The target is the copper chaperone PCu(A)C from Burkholderiales.

Target sequence: MVVSDAWARPTVAGQPSGAAYLAIENRGQAADKLIAAQLPQANSTELHNMAMEGTVMRMRSVDGVELPPGQTVRLKPGGLHLMLLGLKTPLKTGESLPLTLRFQHAGELTVPLTVGPAPTATAPSHGHGQGHGTQDRPHHSHR

Starting minibinder sequence: RRRLVKGFEVEVRGSGYRRLERPAELFSSLVKRVIEESEDASELLERLEALMPLFAAAIQSRGVREYEIEIRFRFREEQ

The predicted pose of the binder on its target:
Amino acid sequence: MVVSDAWARPTVAGQPSGAAYLAIENRGQAADKLIAAQLPQANSTELHNMAMEGTVMRMRSVDGVELPPGQTVRLKPGGLHLMLLGLKTPLKTGESLPLTLRFQHAGELTVPLTVGPAPTATAPSHGHGQGHGTQDRPHHSHR
Amino acid sequence: RRRLVKGFEVEVRGSGYRRLERPAELFSSLVKRVIEESEDASELLERLEALMPLFAAAIQSRGVREYEIEIRFRFREEQ
């Protein structure tokens, strides 16, 4: 499993919950499933989905995220995401926090979760700095 | 000027599809504000997603671990 672009929105003081996002590439030949996540700054985490189907929006918990072999699955705003519940301290822009992911077959993996805006680079070994989020922000991003 | 959303209904269900009427009423008032403040569908969805952690916290404080929120929109017909 290769996890990239793990990020969370900043929160303000007193905000009890947050959201985190990431990309997961299953480089194996067998399917796997993301089944849990943990962050020391949160009492618990849940896997959730938001989907718009015609004129109906549904938001619900899911028991896992399917990870087909050779594919990258993205948890992103407007879709699958990690709900961070019972935040003990605010998530401050610039922090790097240990996010532990548990997979059905691959076991546990801990990755840095960056608090801030959505990252612009998706290649984990690229080594390129993120965009500044100024005039060249992708306001025409593909959705 | 015409609004993107003409009306909406919110339903919140806990475990075993039990309807949670008080959470649905509270969430409806928040959803109404988001609709009034949003200029297009993309902004509407983004703002509603930002409310989800607050909804989840309120539902979990009542002991509900599994739930579904459903919002049915009536959009203004464009075409």

All structures and binding outcomes described here are computed predictions, not measurements.

## Design 1

The bottom line on p.Leu45Met, p.Leu48Gln, p.Glu49Asp and p.Leu54Glu is poorer predicted binding than the starting design, which remains the incumbent. No reliable complex emerges. In the incumbent's second helix, Leu45 grazes target Met52 and Met57, Leu48 rests on target Met57, and Leu54 on target Pro16. Binder Glu49 lies against target Met50 and Pro77 and hydrogen-bonds to the Gly78 backbone. Making nonpolar contacts polar while shortening Glu49 plausibly loosens the helix.

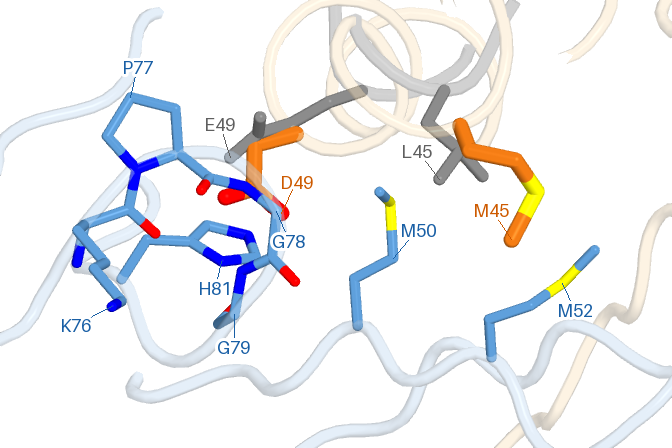
The p.Glu49Asp and p.Leu45Met edits, overlaid on the earlier pose near target Met50, Met52, Pro77 and Gly78, with old side chains gray, new ones orange and target residues blue. These views use one predicted model apiece and draw its polar contacts as dashes; the text follows the consensus of the predictions, so the two can differ.

## Design 2

For the binder in complex with the target, p.Leu45His, p.Met52His, p.Glu68Gly and p.Glu70Leu together reduce predicted affinity and are discarded. Binder His45 packs against target Met52 and Met57, while His52 keeps the contact with target Met59 and adds His48, Met83 and a hydrogen bond to His81. On the binder's third strand, however, Glu68 gives up its salt bridges to target Arg58 and Arg60, and Glu70 its bridge to Arg58. The lost charge pairing may outweigh the gains.

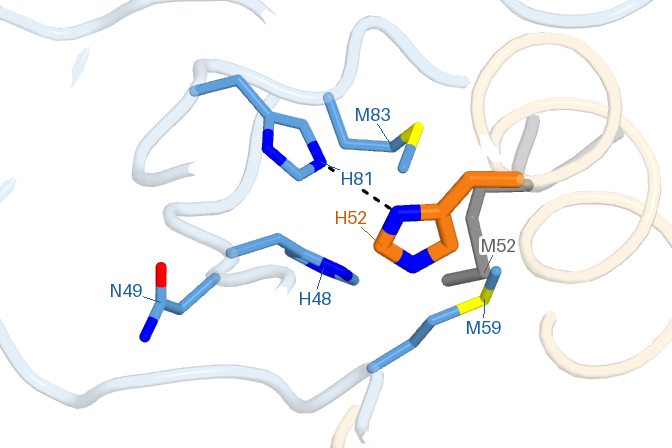
The p.Met52His edit near target His48, Met59, His81 and Met83.

## Design 3

Under p.Leu48Ser and p.Ile69Ala, the modelled interface becomes weaker, and the incumbent stands. The binder's placement is uncertain. Serine removes most of the nonpolar surface that Leu48 offers target Met57. Binder Ile69 pairs with target Met59 through the backbone, which alanine could also do, so any cost there may lie in supporting the strand.

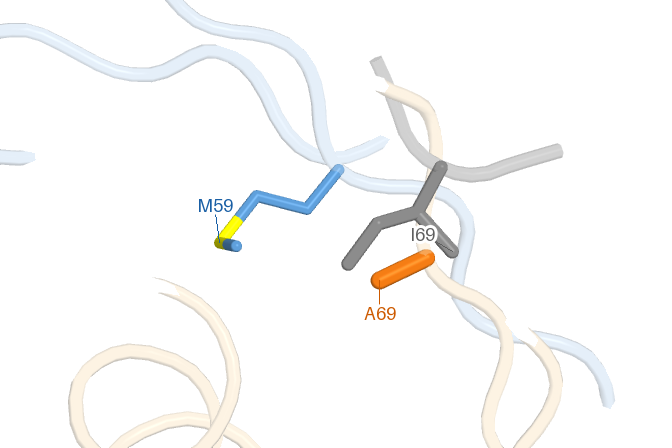
The p.Ile69Ala edit beside target Met59.

## Design 4

Here p.Leu45Phe, p.Leu48Asn, p.Pro53Thr and p.Phe75Leu lower predicted binding sharply and are dropped. With no dependable pose, only the old contacts are informative: binder Pro53 lies on target Ser17 and Met83, and Phe75 on target Met52 and Thr55. Binder Leu48 again turns polar, a recurring suspect that these combined edits cannot isolate.

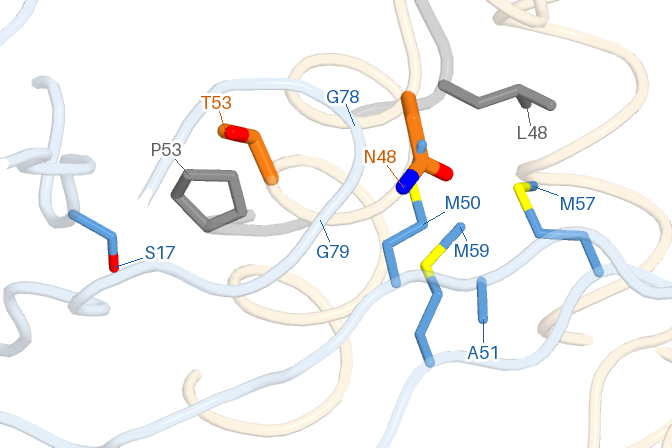
The p.Pro53Thr and p.Leu48Asn edits, overlaid on the earlier pose near target Ser17, Met57 and Met59.

## Design 5

Consider p.Leu45Tyr with p.Pro53Gln, which greatly improves predicted binding and yields a new incumbent. Binder Tyr45 settles on target Met52, which leucine only brushed. Binder Gln53 exchanges proline's contact with target Ser17 for hydrogen bonds to Tyr21 and His81, while packing against Met59, His81 and Met83. Its long, amide-tipped side chain appears to suit polar groups set among methionines, and removing proline may also regularize the helix. The two edits share the credit.

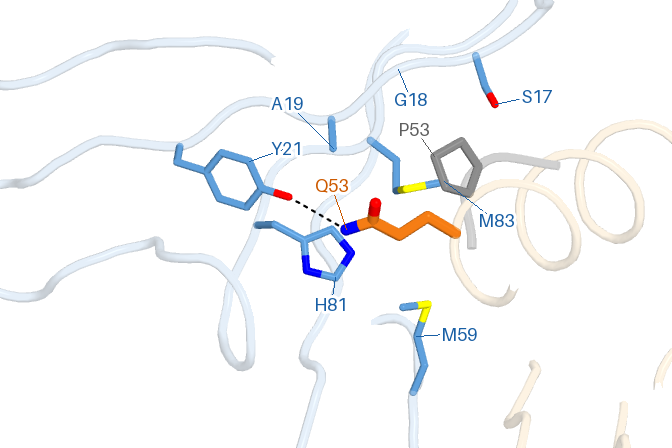
The p.Pro53Gln edit near target Tyr21, Met59, His81 and Met83.

## Design 6

For p.Gln60Arg and p.Tyr67Ile, the bottom line is improved predicted binding, and both are carried forward. At the end of the binder's second helix, Arg60 turns a hydrogen bond with target Glu46 into a salt bridge, though contact with Leu85 is lost. Binder Ile67 surrenders tyrosine's hydrogen bonds to target Glu46 and His48 but pairs backbone to backbone with target Ser61. Isoleucine favors strand geometry and may help extend the pairing between the proteins.

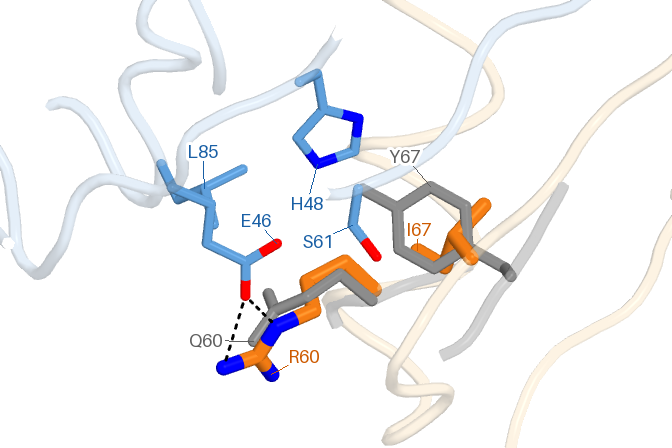
The p.Tyr67Ile and p.Gln60Arg edits near target Glu46, His48, Ser61 and Leu85.

## Design 7

In the modelled complex, p.Ser28Ile with p.Ala56Tyr is affinity-neutral and is not retained. Binder position 28, in the first helix, makes no lasting target contact either way. Binder Tyr56 keeps alanine's contact with target Met83 and adds packing and hydrogen bonds with Glu46 and His48. Meanwhile, binder Ile67 loses its bonding to target Ser61 and Arg60 its packing on target Glu46, so gains and losses may cancel.

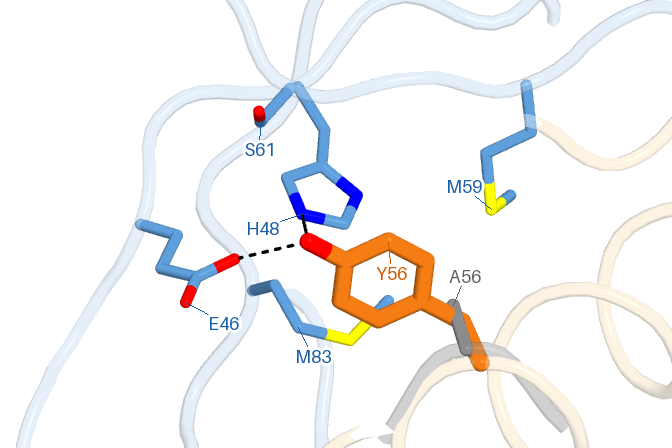
The p.Ala56Tyr edit near target Glu46, His48 and Met83.

## Design 8

Under p.Tyr45Lys, p.Glu49Gly, p.Ala56Val and p.Phe73Ile, the predicted interface becomes much weaker, and none is kept. No trustworthy pose is found. The edits remove the binder's Tyr45 and Phe73 rings from target Met52 and Met57, delete the side chain that reaches target Gly78, and put a branched residue unfavorable to helices beside target Met83. Any of these could contribute.

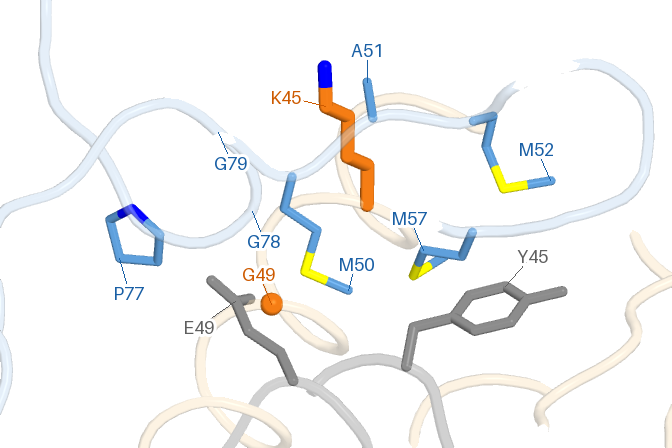
The p.Glu49Gly and p.Tyr45Lys edits near target Met50, Met52, Met57 and Gly78.

## Design 9

Here p.Glu70Gln and p.Phe73His lower predicted binding substantially, leaving the incumbent in place. Binder Gln70 still lies against target Val56 and Arg58 but lacks the charge for a salt bridge. Binder His73 retains backbone pairing with target Thr55, yet loses phenylalanine's packing on Met52 and Met57. Backbone pairing apparently cannot compensate for these side-chain losses.

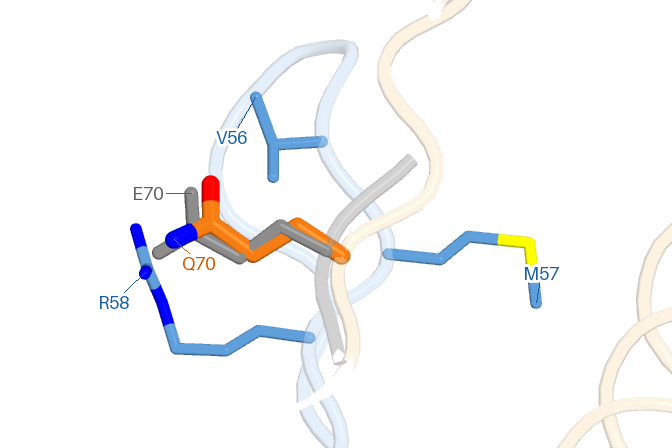
The p.Glu70Gln edit beside target Val56, Met57 and Arg58.

## Design 10

Consider p.Ala50Leu, p.Ala56Tyr, p.Ala57Gly and p.Glu66Val, which together improve predicted binding and form the next incumbent. Binder Tyr56 hydrogen-bonds to target Glu46 and spreads across His48, Met59, Met83 and Leu85, where alanine meets only Met83. Binder Leu50, Gly57 and Val66 make little or no target contact. Since p.Ala56Tyr brings no predicted gain in design 7, context seems to matter. The neighboring glycine may help the ring settle, and this time binder Ile67 keeps its backbone pairing with target Ser61.

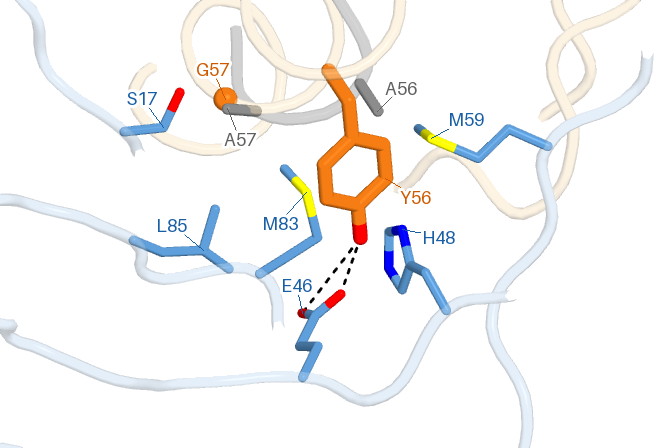
The p.Ala56Tyr and p.Ala57Gly edits near target Glu46, His48, Met59, Met83 and Leu85.

## Design 11

The bottom line on p.Phe73His and p.Phe75Asn is much poorer predicted binding, and both are set aside. Binder His73 again holds the target Thr55 backbone while losing Met52 and Met57, and Asn75 loses phenylalanine's contact with Thr55. Together with design 9, this suggests that the methionines favor a large nonpolar ring at binder position 73, although histidine is never tested alone.

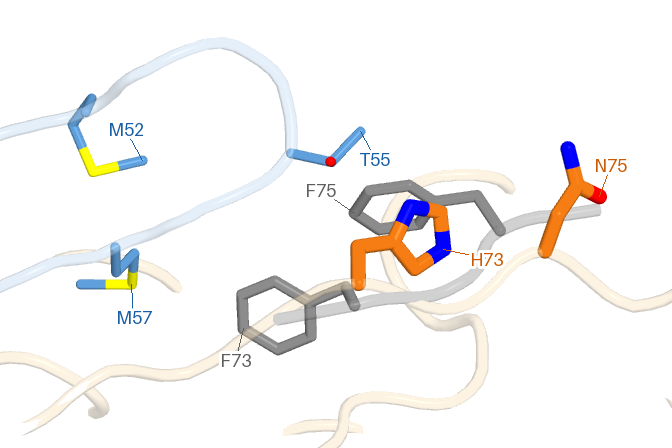
The p.Phe73His and p.Phe75Asn edits near target Met52, Thr55 and Met57.

## Design 12

For the bound binder, p.Leu54Gly with p.Ile71Val is predicted to be affinity-neutral, so the incumbent stays. Binder Gly54 gives up leucine's contact with target Gln15 and only skims Ser17, while Leu50 gains contact with target Arg9. Binder Val71 preserves the backbone pairing with target Met57, as expected of another branched residue suited to strands.

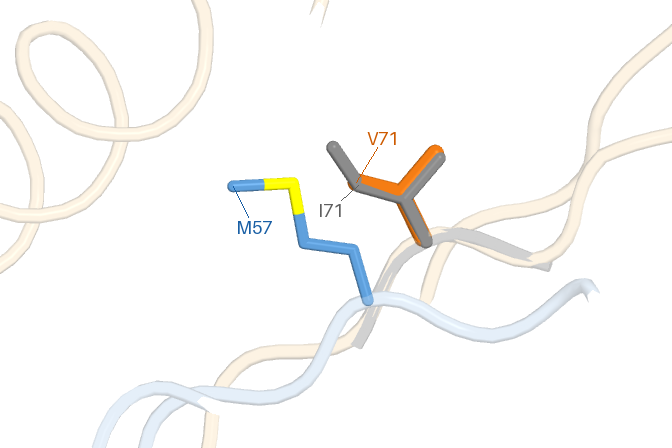
The p.Ile71Val edit beside target Met57, with the old binder overlaid on the new pose.

## Design 13

Under p.Lys6Glu and p.Leu48Thr, the predicted interface becomes weaker, and neither is adopted. Binder position 6, on the first strand, has no persistent target contact. Binder Thr48 still touches target Met57 but offers less nonpolar surface than leucine and is less suited to a helix. Elsewhere, binder Glu68 loses its salt bridge to target Arg60 and Glu70 its packing on Arg58, suggesting a small shift in fit.

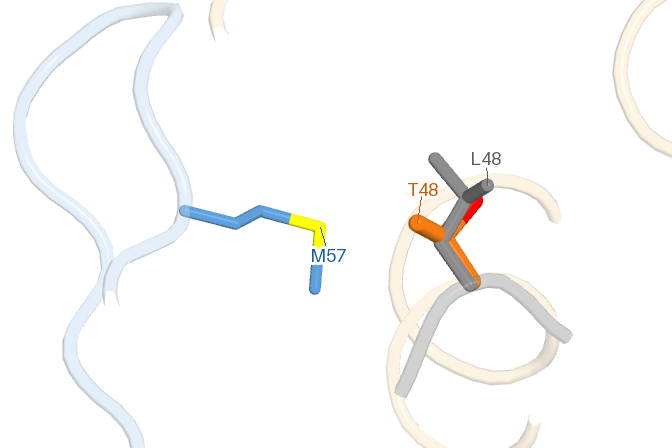
The p.Leu48Thr edit beside target Met57.

## Design 14

Here p.Ser61Ala and p.Ile71Val keep predicted binding steady, and the incumbent is unchanged. Binder position 61 does not engage the target with either side chain, and Val71 again pairs with the target Met57 backbone. As in design 12, isoleucine's extra methyl group appears dispensable.

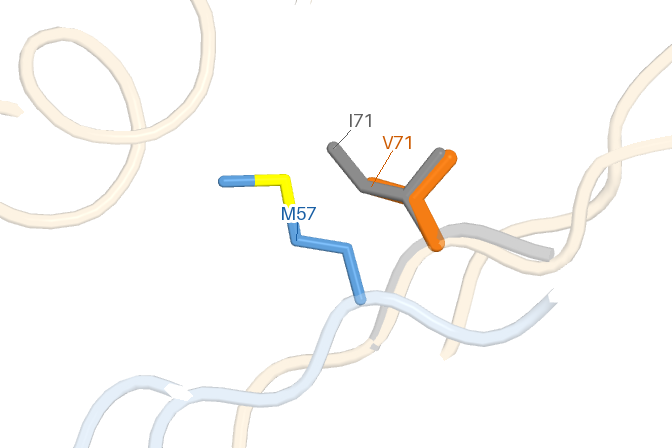
The p.Ile71Val edit next to target Met57.

## Design 15

Consider p.Tyr45Phe, p.Glu49Arg, p.Arg60Met and p.Phe75Leu, which together leave predicted binding about the same and are not taken up. Binder Phe45 covers target Met52 and Met57, and Leu75 maintains contact with target Thr55. Binder Arg49 loses target Pro77 and Gly78 but lies along Met50 and Met57. Binder Met60 cannot form a salt bridge with target Glu46, but binder Arg65 now does. Such substitute contacts may explain the tolerance.

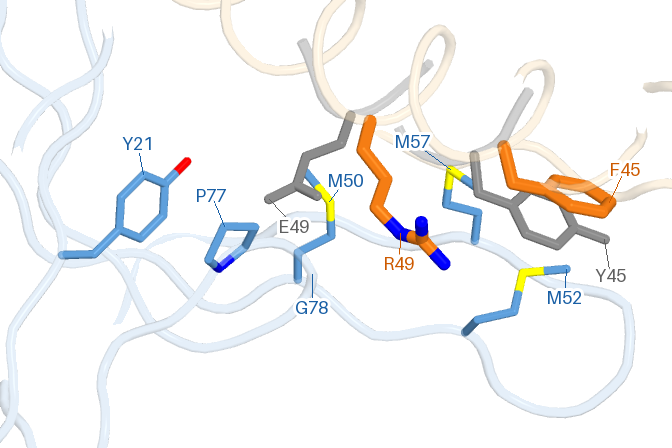
The p.Glu49Arg and p.Tyr45Phe edits near target Met50, Met52, Met57, Pro77 and Gly78.

## Design 16

For p.Leu48His, p.Glu49Arg, p.Tyr56Arg and p.Arg72Leu, the bottom line is far poorer predicted binding, and all are rejected. The pose is unresolved. Binder Arg49 is tolerated in design 15, so suspicion falls more on the removal of Leu48 from target Met57 and of Tyr56 from the surface around target Met83. The change at binder Arg72, which rests on target Val56, may also contribute.

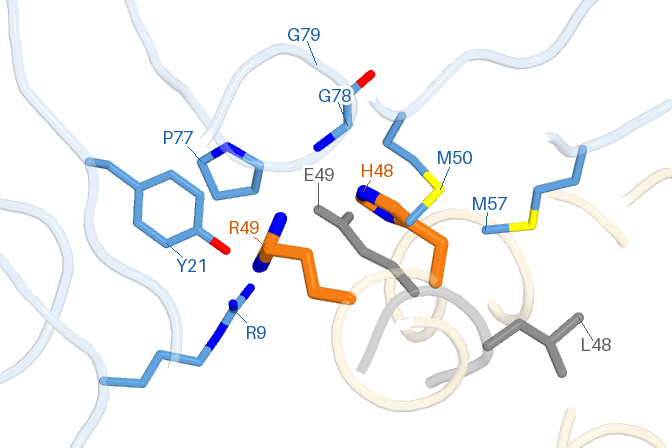
The p.Glu49Arg and p.Leu48His edits, overlaid on the earlier pose near target Met50, Met57, Pro77 and Gly78.

## Design 17

In the modelled complex, p.Gln53Asn with p.Arg60Met is strongly affinity-reducing and is not kept. Binder Asn53, a methylene shorter than glutamine, still hydrogen-bonds to target His81 and gains a backbone-mediated bond with Ser17, but no longer reaches Tyr21 or packs against His81. Binder Met60 forfeits the salt bridge to target Glu46, this time without a replacement from Arg65. Either loss could matter.

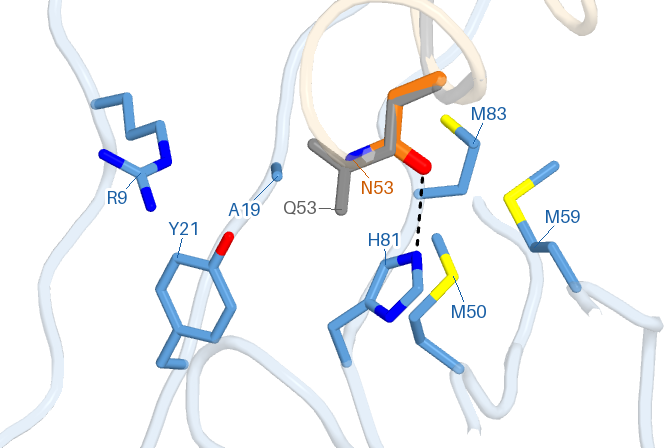
The p.Gln53Asn edit near target Tyr21, His81 and Met83.

## Design 18

Under p.Tyr45Trp, p.Gln53Asn, p.Leu54Ile and p.Glu68Asp, the predicted interface becomes far weaker, and the incumbent holds. Binder Trp45 covers target Met52 and Met57, and Ile54 stays on target Gln15. Binder Asn53 again falls short of target Tyr21, Asp68 bridges to target Arg58 but not Arg60, and Ile67 unpairs from target Ser61. Shortened side chains are a plausible cause, and the shared edit with design 17 points toward position 53.

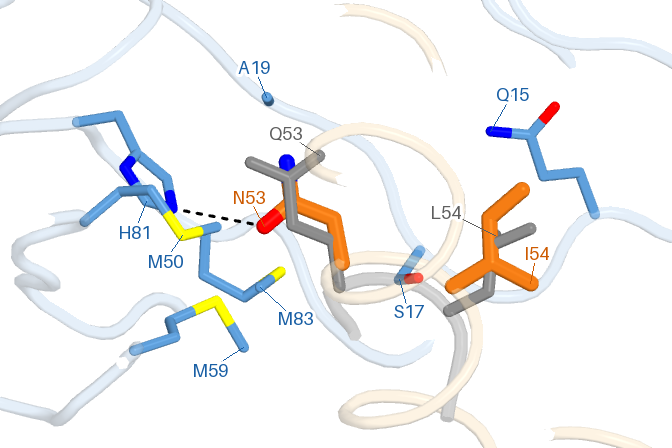
The p.Gln53Asn and p.Leu54Ile edits near target Gln15, Ser17, His81 and Met83.

## Design 19

Here p.Ala41Glu and p.Leu48Thr lower predicted binding and are not retained. Binder position 41 makes no sustained target contact. Thr48 remains on target Met57, but binder Met52 loses its packing on target Met59, Gln53 on His81, and Glu70 on Arg58. The similar outcome in design 13, with a different partner edit away from the interface, implicates the threonine.

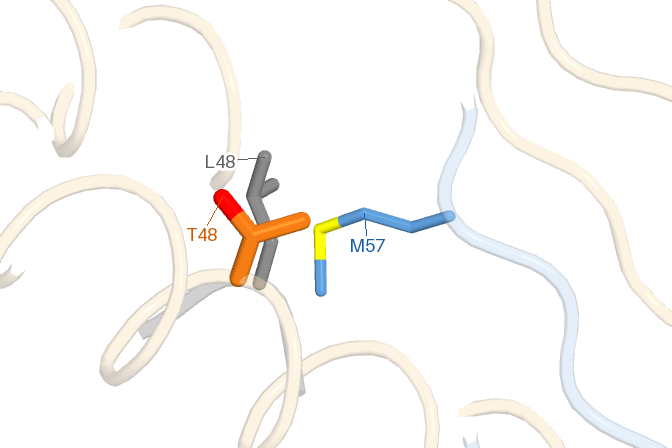
The p.Leu48Thr edit next to target Met57.

## Final design and target preferences

Design 10 is the best overall, with a confidently modelled interface and far better predicted binding than the start. It carries p.Leu45Tyr, p.Ala50Leu, p.Pro53Gln, p.Ala56Tyr, p.Ala57Gly, p.Gln60Arg, p.Glu66Val and p.Tyr67Ile.

Final sequence: RRRLVKGFEVEVRGSGYRRLERPAELFSSLVKRVIEESEDASELYERLELLMQLFYGAIRSRGVRVIEIEIRFRFREEQ

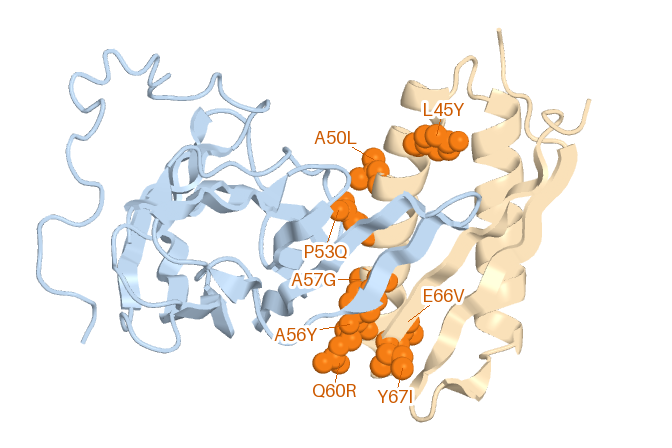
The final complex, with the target pale blue, the binder pale orange and side chains that differ from the start shown as orange spheres.

The predictions favor a binder that pairs a strand with the target's edge and lays a helix across its methionine-rich face. On the strand, binder positions 67, 69, 71 and 73 pair with the backbone of target Ser61, Met59, Met57 and Thr55. Isoleucine suits the first three, with valine tolerated at 71, while phenylalanine at 73 also covers target Met52 and Met57. Glutamates at binder 68 and 70 complement target Arg58 and Arg60.

On the helix, the predictions favor an aromatic residue at 45, leucine at 48 and methionine at 52 against the target's methionines. Glutamine at 53 has the reach for target Tyr21 and His81. Tyrosine at 56, in the company of Gly57, spans target Glu46 to Leu85, and an arginine at 60 or nearby pairs with Glu46. Binder positions 49, 54 and 75 appear more flexible.

The changes to avoid, inferred mostly from combined edits, are small or polar residues at binder 48, histidine at 73, a shortened amide at 53, and loss of charge or reach at 68 and 70.